# Fitting a nanobody to a helical surface of greasy and acidic side chains

A surface that mixes hydrocarbon with negative charge poses an awkward problem. Its greasy parts reward being covered, while its carboxylates resist losing water unless they get a polar partner in exchange. The helical site considered here, on the antigenic cell wall galactomannoprotein of Conoideocrella luteorostrata, has both kinds of side chain close together.

Target sequence: MLVKSVLGAAVFAATALADLTSVNNALIKINKDIGSLNTTINGWDGQLFSAIPILAQSWGLEGTIKSGTKTADSSGPLNFDETLVIADSTADVAISAHSILANMVATKPKFDKIIVGTPFALGILKNLRNETAALATSIISKVPAELQPIAKELVGGIDADFAAAVKTYGG

Starting nanobody: QVQLVESGGGLVQAEGSLRLSCLVSGDISIVLFMGWYRQAPGKQREFVARISAIGRTRYADSVRGRFTISKDNSKKTLYLQMGSLQPEDTAVYYCRLLSDGSYWGQGTQVTVSS

Every structure and outcome below is a model's prediction, and none has been checked at the bench. Residues are numbered sequentially along each chain, not by an antibody scheme.

The target presents nonpolar Phe80, Leu84, Ala87, Ala91, Ile95, Leu147, Ile150 and Leu154 alongside acidic Asp88, Asp92 and Glu153. The nanobody meets them with its three binding loops, CDR1 to CDR3, and framework residue Phe47. Each variant is compared with the parent sequence, meaning the best design so far. Mutations are always in the nanobody.

## Arg58→Lys

Can lysine stand in for this CDR2 arginine?

Prediction: The variant is predicted to bind more weakly. Arg58 both rests against the target's Asp92 and forms a salt bridge with it. Lysine keeps the bridge but loses the close packing, which suggests that arginine's broad, flat tip contributes something beyond charge in this pose.

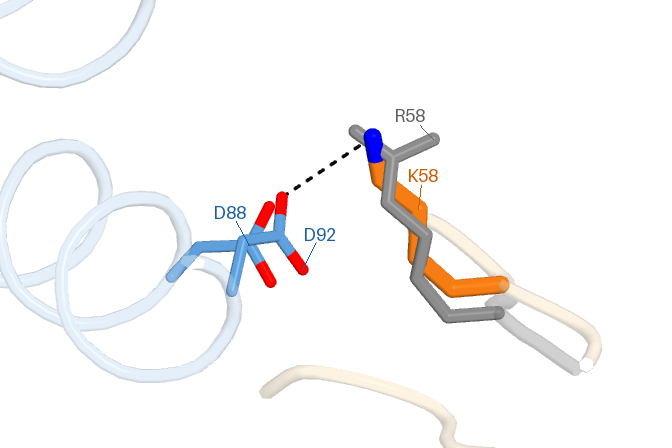
Arg58→Lys beside Asp88 and Asp92, with the old side chain in gray, the new one in orange and target residues in blue. The close-ups each come from a single predicted structure, whose polar contacts are dashed; the text goes by what most predictions agree on, which may be fewer bonds.

## Asp100→Glu

What does lengthening an acidic side chain in CDR3 do?

Prediction: Modelled binding is essentially unchanged, so the parent stays. Either residue only grazes the target's Ile150, and the extra methylene finds nothing new to hold.

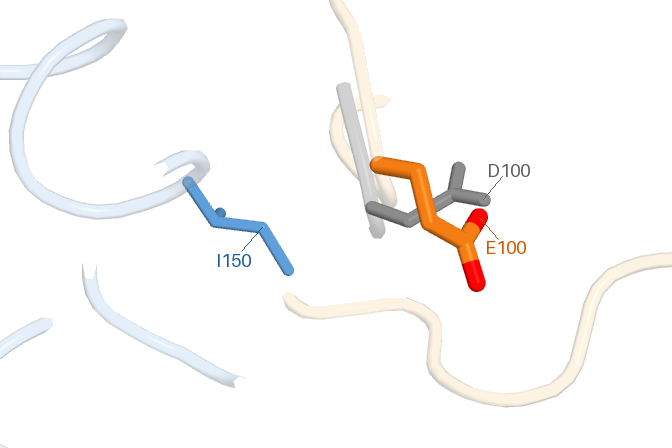
Asp100→Glu near the target's Ile150.

## Arg56→Glu

How does CDR2 respond to a charge reversal at position 56?

Prediction: Weaker binding is expected. Arg56 lies against the target's Asp88 and pairs with its charge. The variant cannot be placed reliably, but glutamate would presumably turn that attraction into repulsion.

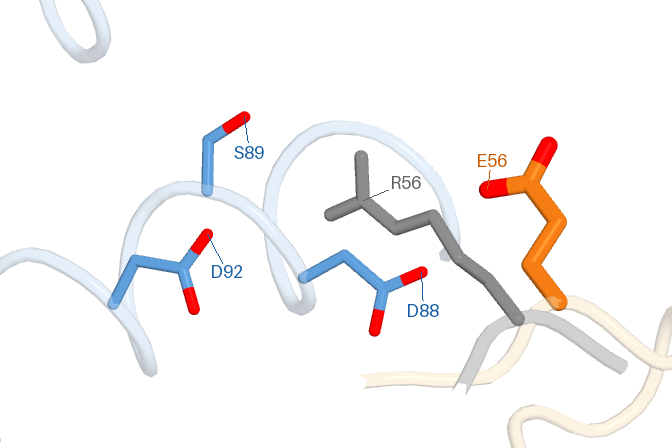
Arg56→Glu with the target's Asp88, Ser89 and Asp92.

## Leu98→Arg/Ser102→Asp

What happens when CDR3 takes on a pair of charges?

Prediction: This variant is predicted to bind much more weakly. In the parent, Leu98 touches the target's Ile150 and Ser102 sits against Glu153. No dependable pose emerges for the variant. Arginine would bring charge to a greasy contact and aspartate would face another acid, so either could be responsible.

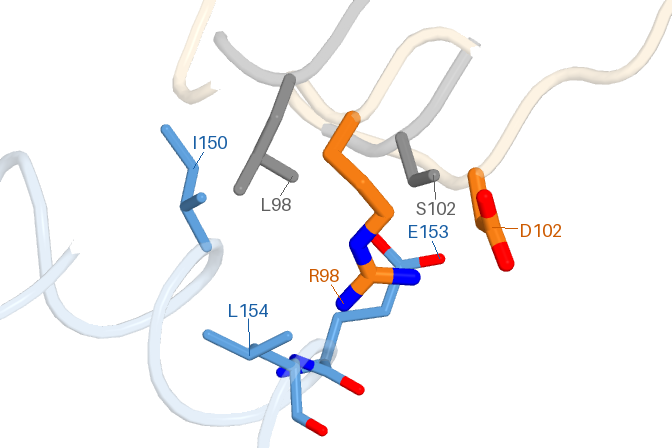
Leu98→Arg/Ser102→Asp with the target's Ile150, Glu153 and Leu154.

## Arg50→Glu/Ser52→Gln

Can CDR2 accommodate an acid at position 50 and a longer amide at 52?

Prediction: Computed binding falls sharply. Arg50 forms salt bridges with the target's Asp88 and Asp92, hydrogen-bonds to the Asp88 backbone and leans on Ala91, whereas Ser52 just brushes Asp88. The variant's placement is uncertain. An acid between the aspartates is the likelier culprit, though the glutamine is not tested separately.

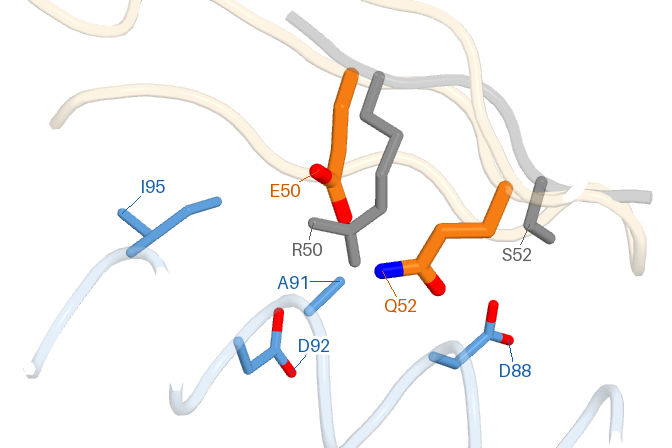
Arg50→Glu/Ser52→Gln with the target's Asp88, Ala91, Asp92 and Ile95.

## Ala53→Trp/Ser99→Tyr

What follows from replacing small residues in CDR2 and CDR3 with aromatics?

Prediction: The pair is expected to bind far more weakly. Ala53 contacts the target's Leu84, and Ser99 lies at the fringe of Ile150. The rings may be too bulky, but without a trustworthy structure neither can be singled out.

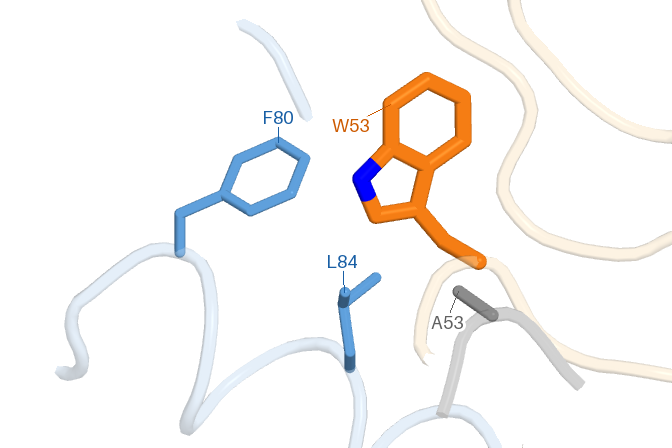
Ala53→Trp beside the target's Phe80 and Leu84.

## Ala53→Leu

How does an aliphatic side chain fare at the same CDR2 position?

Prediction: The variant is predicted to bind much more tightly and becomes the parent sequence. Where alanine reaches only the target's Leu84, leucine spans Leu84 and Phe80, probably shielding more of this greasy patch from water.

The rest of the interface adjusts too. The nanobody's Leu98 picks up the target's Leu154, while Ile30 lets go of Phe80 and Ile54 of Leu84.

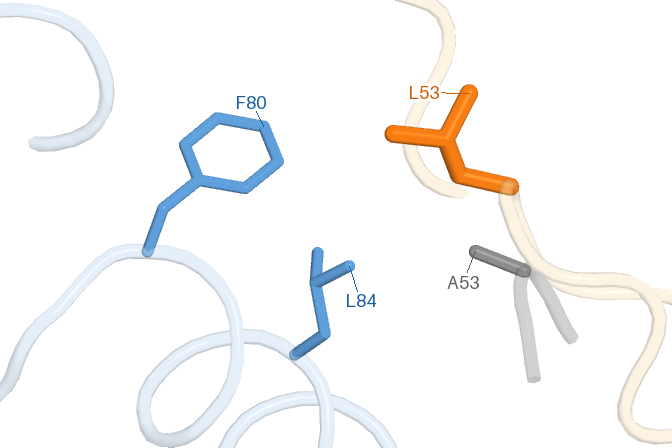
Ala53→Leu beside the target's Phe80 and Leu84.

## Arg50→Lys/Leu53→Val

What comes of swapping two CDR2 residues for smaller chemical relatives?

Prediction: Modelled binding weakens, and the parent is kept. Lys50 preserves the salt bridges to the target's Asp88 and Asp92, still touches Ala91 and adds Ile95, but lacks the hydrogen bond to the Asp88 backbone. Val53 holds Leu84 and falls short of Phe80.

Elsewhere, the nanobody's Ile30 regains Phe80, and Ser52 and Ile54 settle against Asp88. Its Phe33 slips off Ala87 and Asp88, and Leu98 off Glu153. Either mutation could account for the decline.

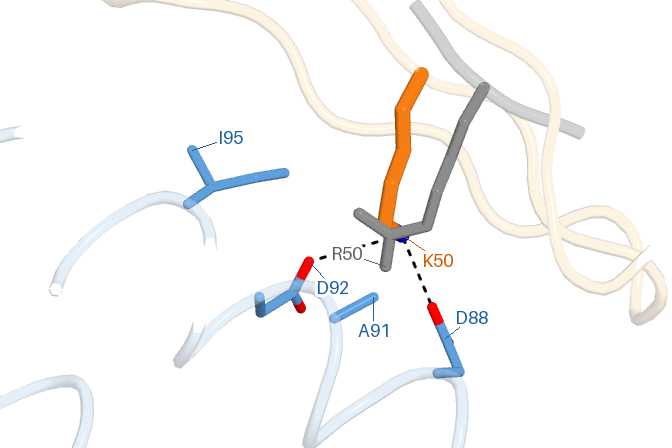
Arg50→Lys with the target's Asp88, Ala91, Asp92 and Ile95.

## Ile30→Leu

Does the position of a side-chain branch matter in CDR1?

Prediction: Computed binding stays about level, and Ile30 remains. Isoleucine contacts the target's Leu147 and Ile150, while leucine contacts Phe80 and Ile150. Trading one nonpolar neighbor for another appears to be an even exchange.

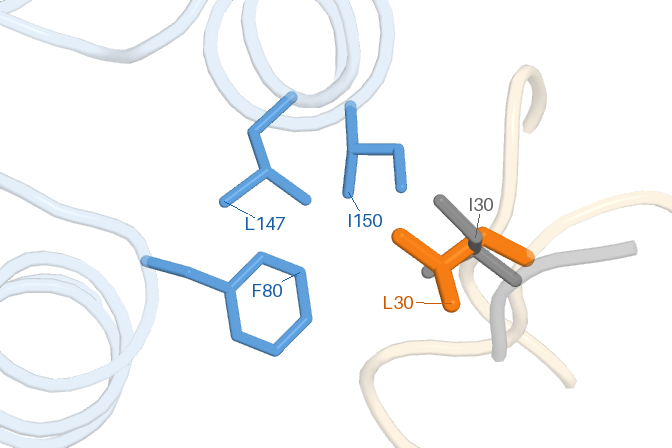
Ile30→Leu among the target's Phe80, Leu147 and Ile150.

## Phe33→Ser/Gly101→Ser

What is the effect of one serine in CDR1 and another in CDR3?

Prediction: Much weaker binding is predicted. Phe33 covers the target's Ala87, Asp88 and Ala91, while Gly101 hardly reaches Glu153. The model gives no reliable arrangement for the variant. Removing the ring plausibly leaves a gap over the alanines, although losing glycine's flexibility could also contribute.

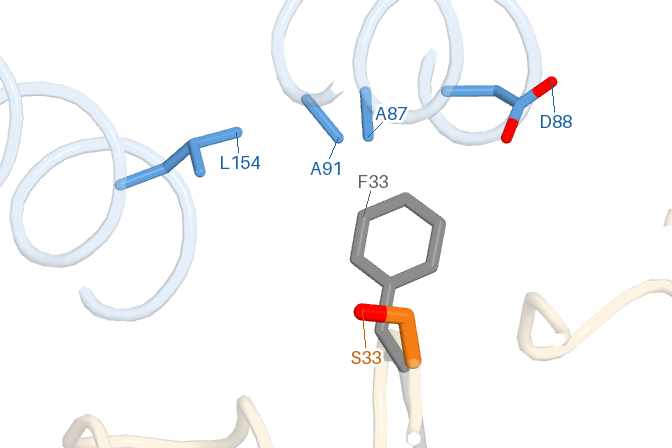
Phe33→Ser with the target's Ala87, Asp88, Ala91 and Leu154.

## Arg56→Lys/Asp100→Glu

How do charge-preserving swaps in CDR2 and CDR3 behave together?

Prediction: This variant is predicted to bind more tightly, and both mutations carry forward. In the current parent, Arg56 only skims the target's Val85 and Asp88, whereas Lys56 nestles against Asp88 and makes a salt bridge. Glu100 rests on Pro149, where aspartate merely grazed Ile150.

The restored bridge is an appealing explanation, since Asp100→Glu alone was neutral. That was in a different parent, however, so the credit remains shared.

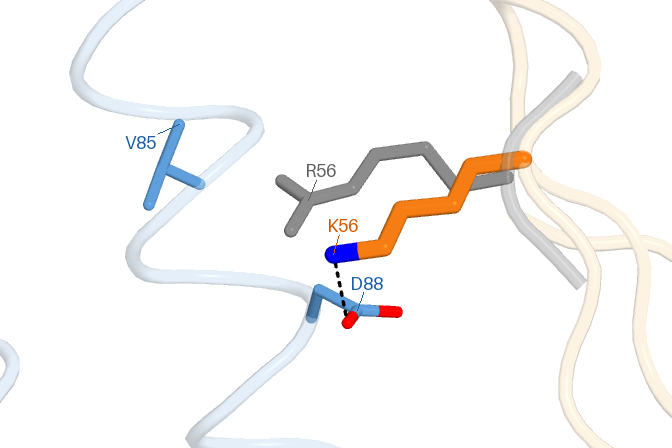
Arg56→Lys beside the target's Val85 and Asp88.

## Arg58→Lys in the current parent

What does lysine do at position 58 now that other CDR2 residues have changed?

Prediction: There is little difference in expected binding, and arginine stays. Arg58 bridges to the target's Asp92, while lysine makes only glancing contact. The contacts do not explain why losing the bridge costs so little here when the same mutation was unfavorable earlier.

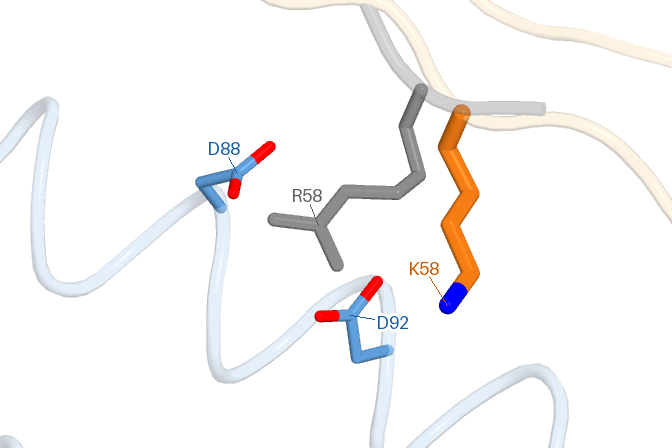
Arg58→Lys with the target's Asp88 and Asp92.

## Phe33→Glu

Can an acid take the place of the CDR1 aromatic ring?

Prediction: The variant is predicted to bind far more weakly. Its pose is unresolved, but glutamate would give up the ring's coverage of the target's Ala87, Asp88 and Ala91 and bring negative charge near Asp88. As a lone mutation, it shows directly that the prediction is sensitive to position 33.

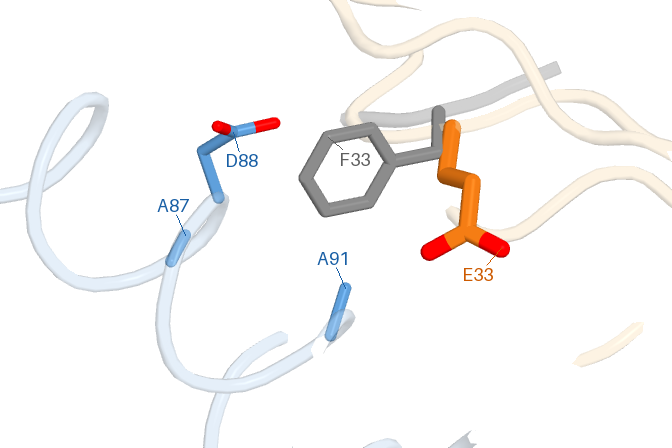
Phe33→Glu with the target's Ala87, Asp88 and Ala91.

## Ile30→Leu/Ile54→Pro/Gly101→Arg

What happens with one mutation in each loop?

Prediction: Tighter binding is expected, and all three enter the parent sequence. Leu30 keeps isoleucine's contacts with the target's Leu147 and Ile150 and exchanges Glu146 for the greasier Phe80. Pro54 sits against Leu84, which Ile54 scarcely reached, and may also stiffen CDR2.

Arg101 remains as marginal to the target's Glu153 as glycine was, but neighboring Ser102 gains a hydrogen bond to that glutamate. Ile30→Leu was neutral alone in an earlier parent, and the gain cannot be assigned to any one mutation.

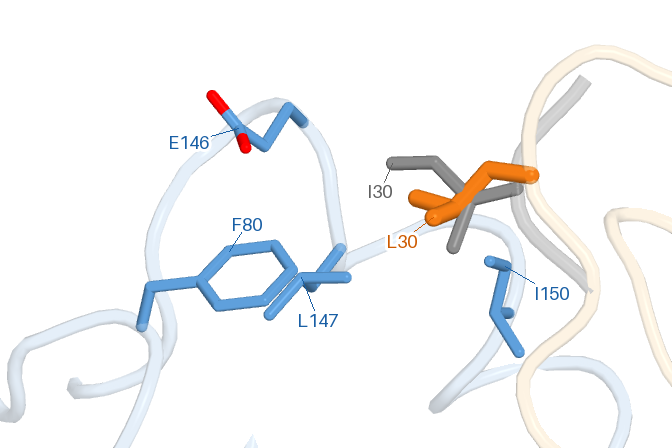
Ile30→Leu with the target's Phe80, Glu146, Leu147 and Ile150.

## Phe33→Val/Pro54→Tyr

Can CDR1 give up an aromatic ring while CDR2 acquires one?

Prediction: Modelled binding drops steeply, with no convincing pose. Valine is nonpolar but probably too short to cover the target's Ala87, Asp88 and Ala91 as Phe33 does. Tyrosine may also crowd Leu84, where the compact Pro54 fits, and the two effects cannot be separated.

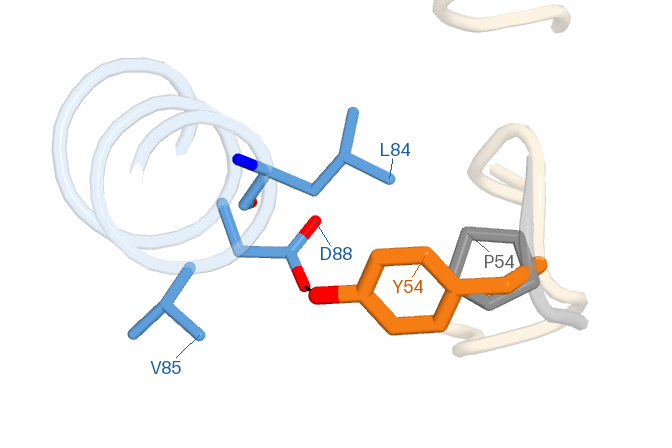
Pro54→Tyr with the target's Leu84, Val85 and Asp88.

## Arg58→Asn/Glu100→Lys/Ser102→Asp

How does redistributing charge across CDR2 and CDR3 play out?

Prediction: The combination is predicted to bind much more weakly and is not kept. In the parent, Arg58 bridges to the target's Asp88 and Asp92, Glu100 lightly touches Pro149, Ile150 and Glu153, and Ser102 hydrogen-bonds to Glu153 through both backbone and side chain.

The variant's structure is uncertain. Asparagine cannot form salt bridges, and Asp102 would confront Glu153 with like charge. Both are plausible costs, while the lysine's role is unclear.

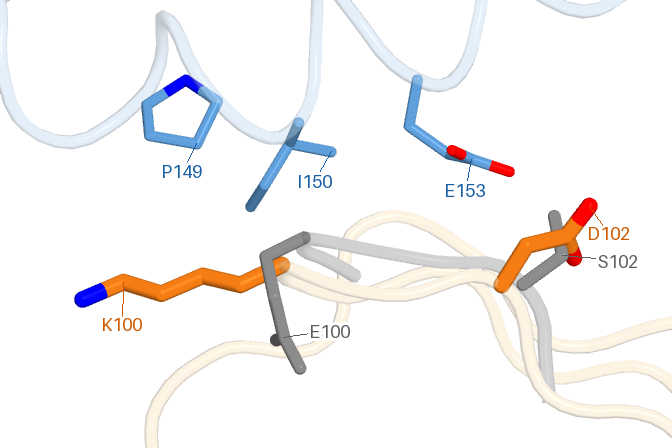
Glu100→Lys/Ser102→Asp, laid onto the parent's pose, with the target's Pro149, Ile150 and Glu153.

## The resulting design

The best design overall carries Ile30→Leu/Ala53→Leu/Ile54→Pro/Arg56→Lys/Asp100→Glu/Gly101→Arg. It is predicted to bind much more tightly than the starting nanobody, and its interface is modelled with confidence.

Final sequence: QVQLVESGGGLVQAEGSLRLSCLVSGDISLVLFMGWYRQAPGKQREFVARISLPGKTRYADSVRGRFTISKDNSKKTLYLQMGSLQPEDTAVYYCRLLSERSYWGQGTQVTVSS

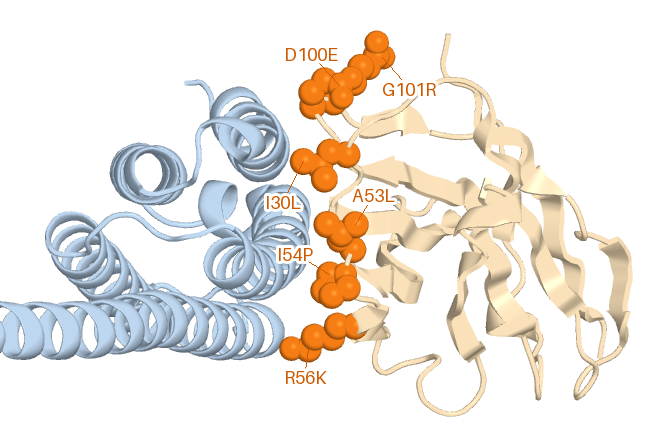
The whole final complex, with the target in pale blue, the nanobody in pale orange and side chains that differ from the start as orange spheres.

## What this target wants from a binder

The predictions favor well-fitted nonpolar side chains over the target's greasy surface. The clearest case is the nanobody's Leu53, which spans Phe80 and Leu84 and gives the only gain traceable to a single mutation. Pro54, Leu30, Leu32 and Leu98 extend that coverage from Leu84 across to Leu147, Ile150 and Leu154, while Phe47 meets Ile95. Phenylalanine is favored at position 33, over the target's Ala87 and Ala91, as every variant replacing it has much weaker predicted binding.

Opposite the target's Asp88 and Asp92, the predictions favor positive charge: arginine at 50, which also reaches the backbone, lysine at 56 and arginine at 58, although lysine there can be tolerated depending on the parent. Facing Glu153, a small, neutral hydrogen-bonding residue such as Ser102 suits the model.

They argue against acids at nanobody positions 33 and 56. On the less direct evidence of combined mutations, they also disfavor acids at 50 and 102, charge at 98, and bulky aromatics at 53, 54 or 99.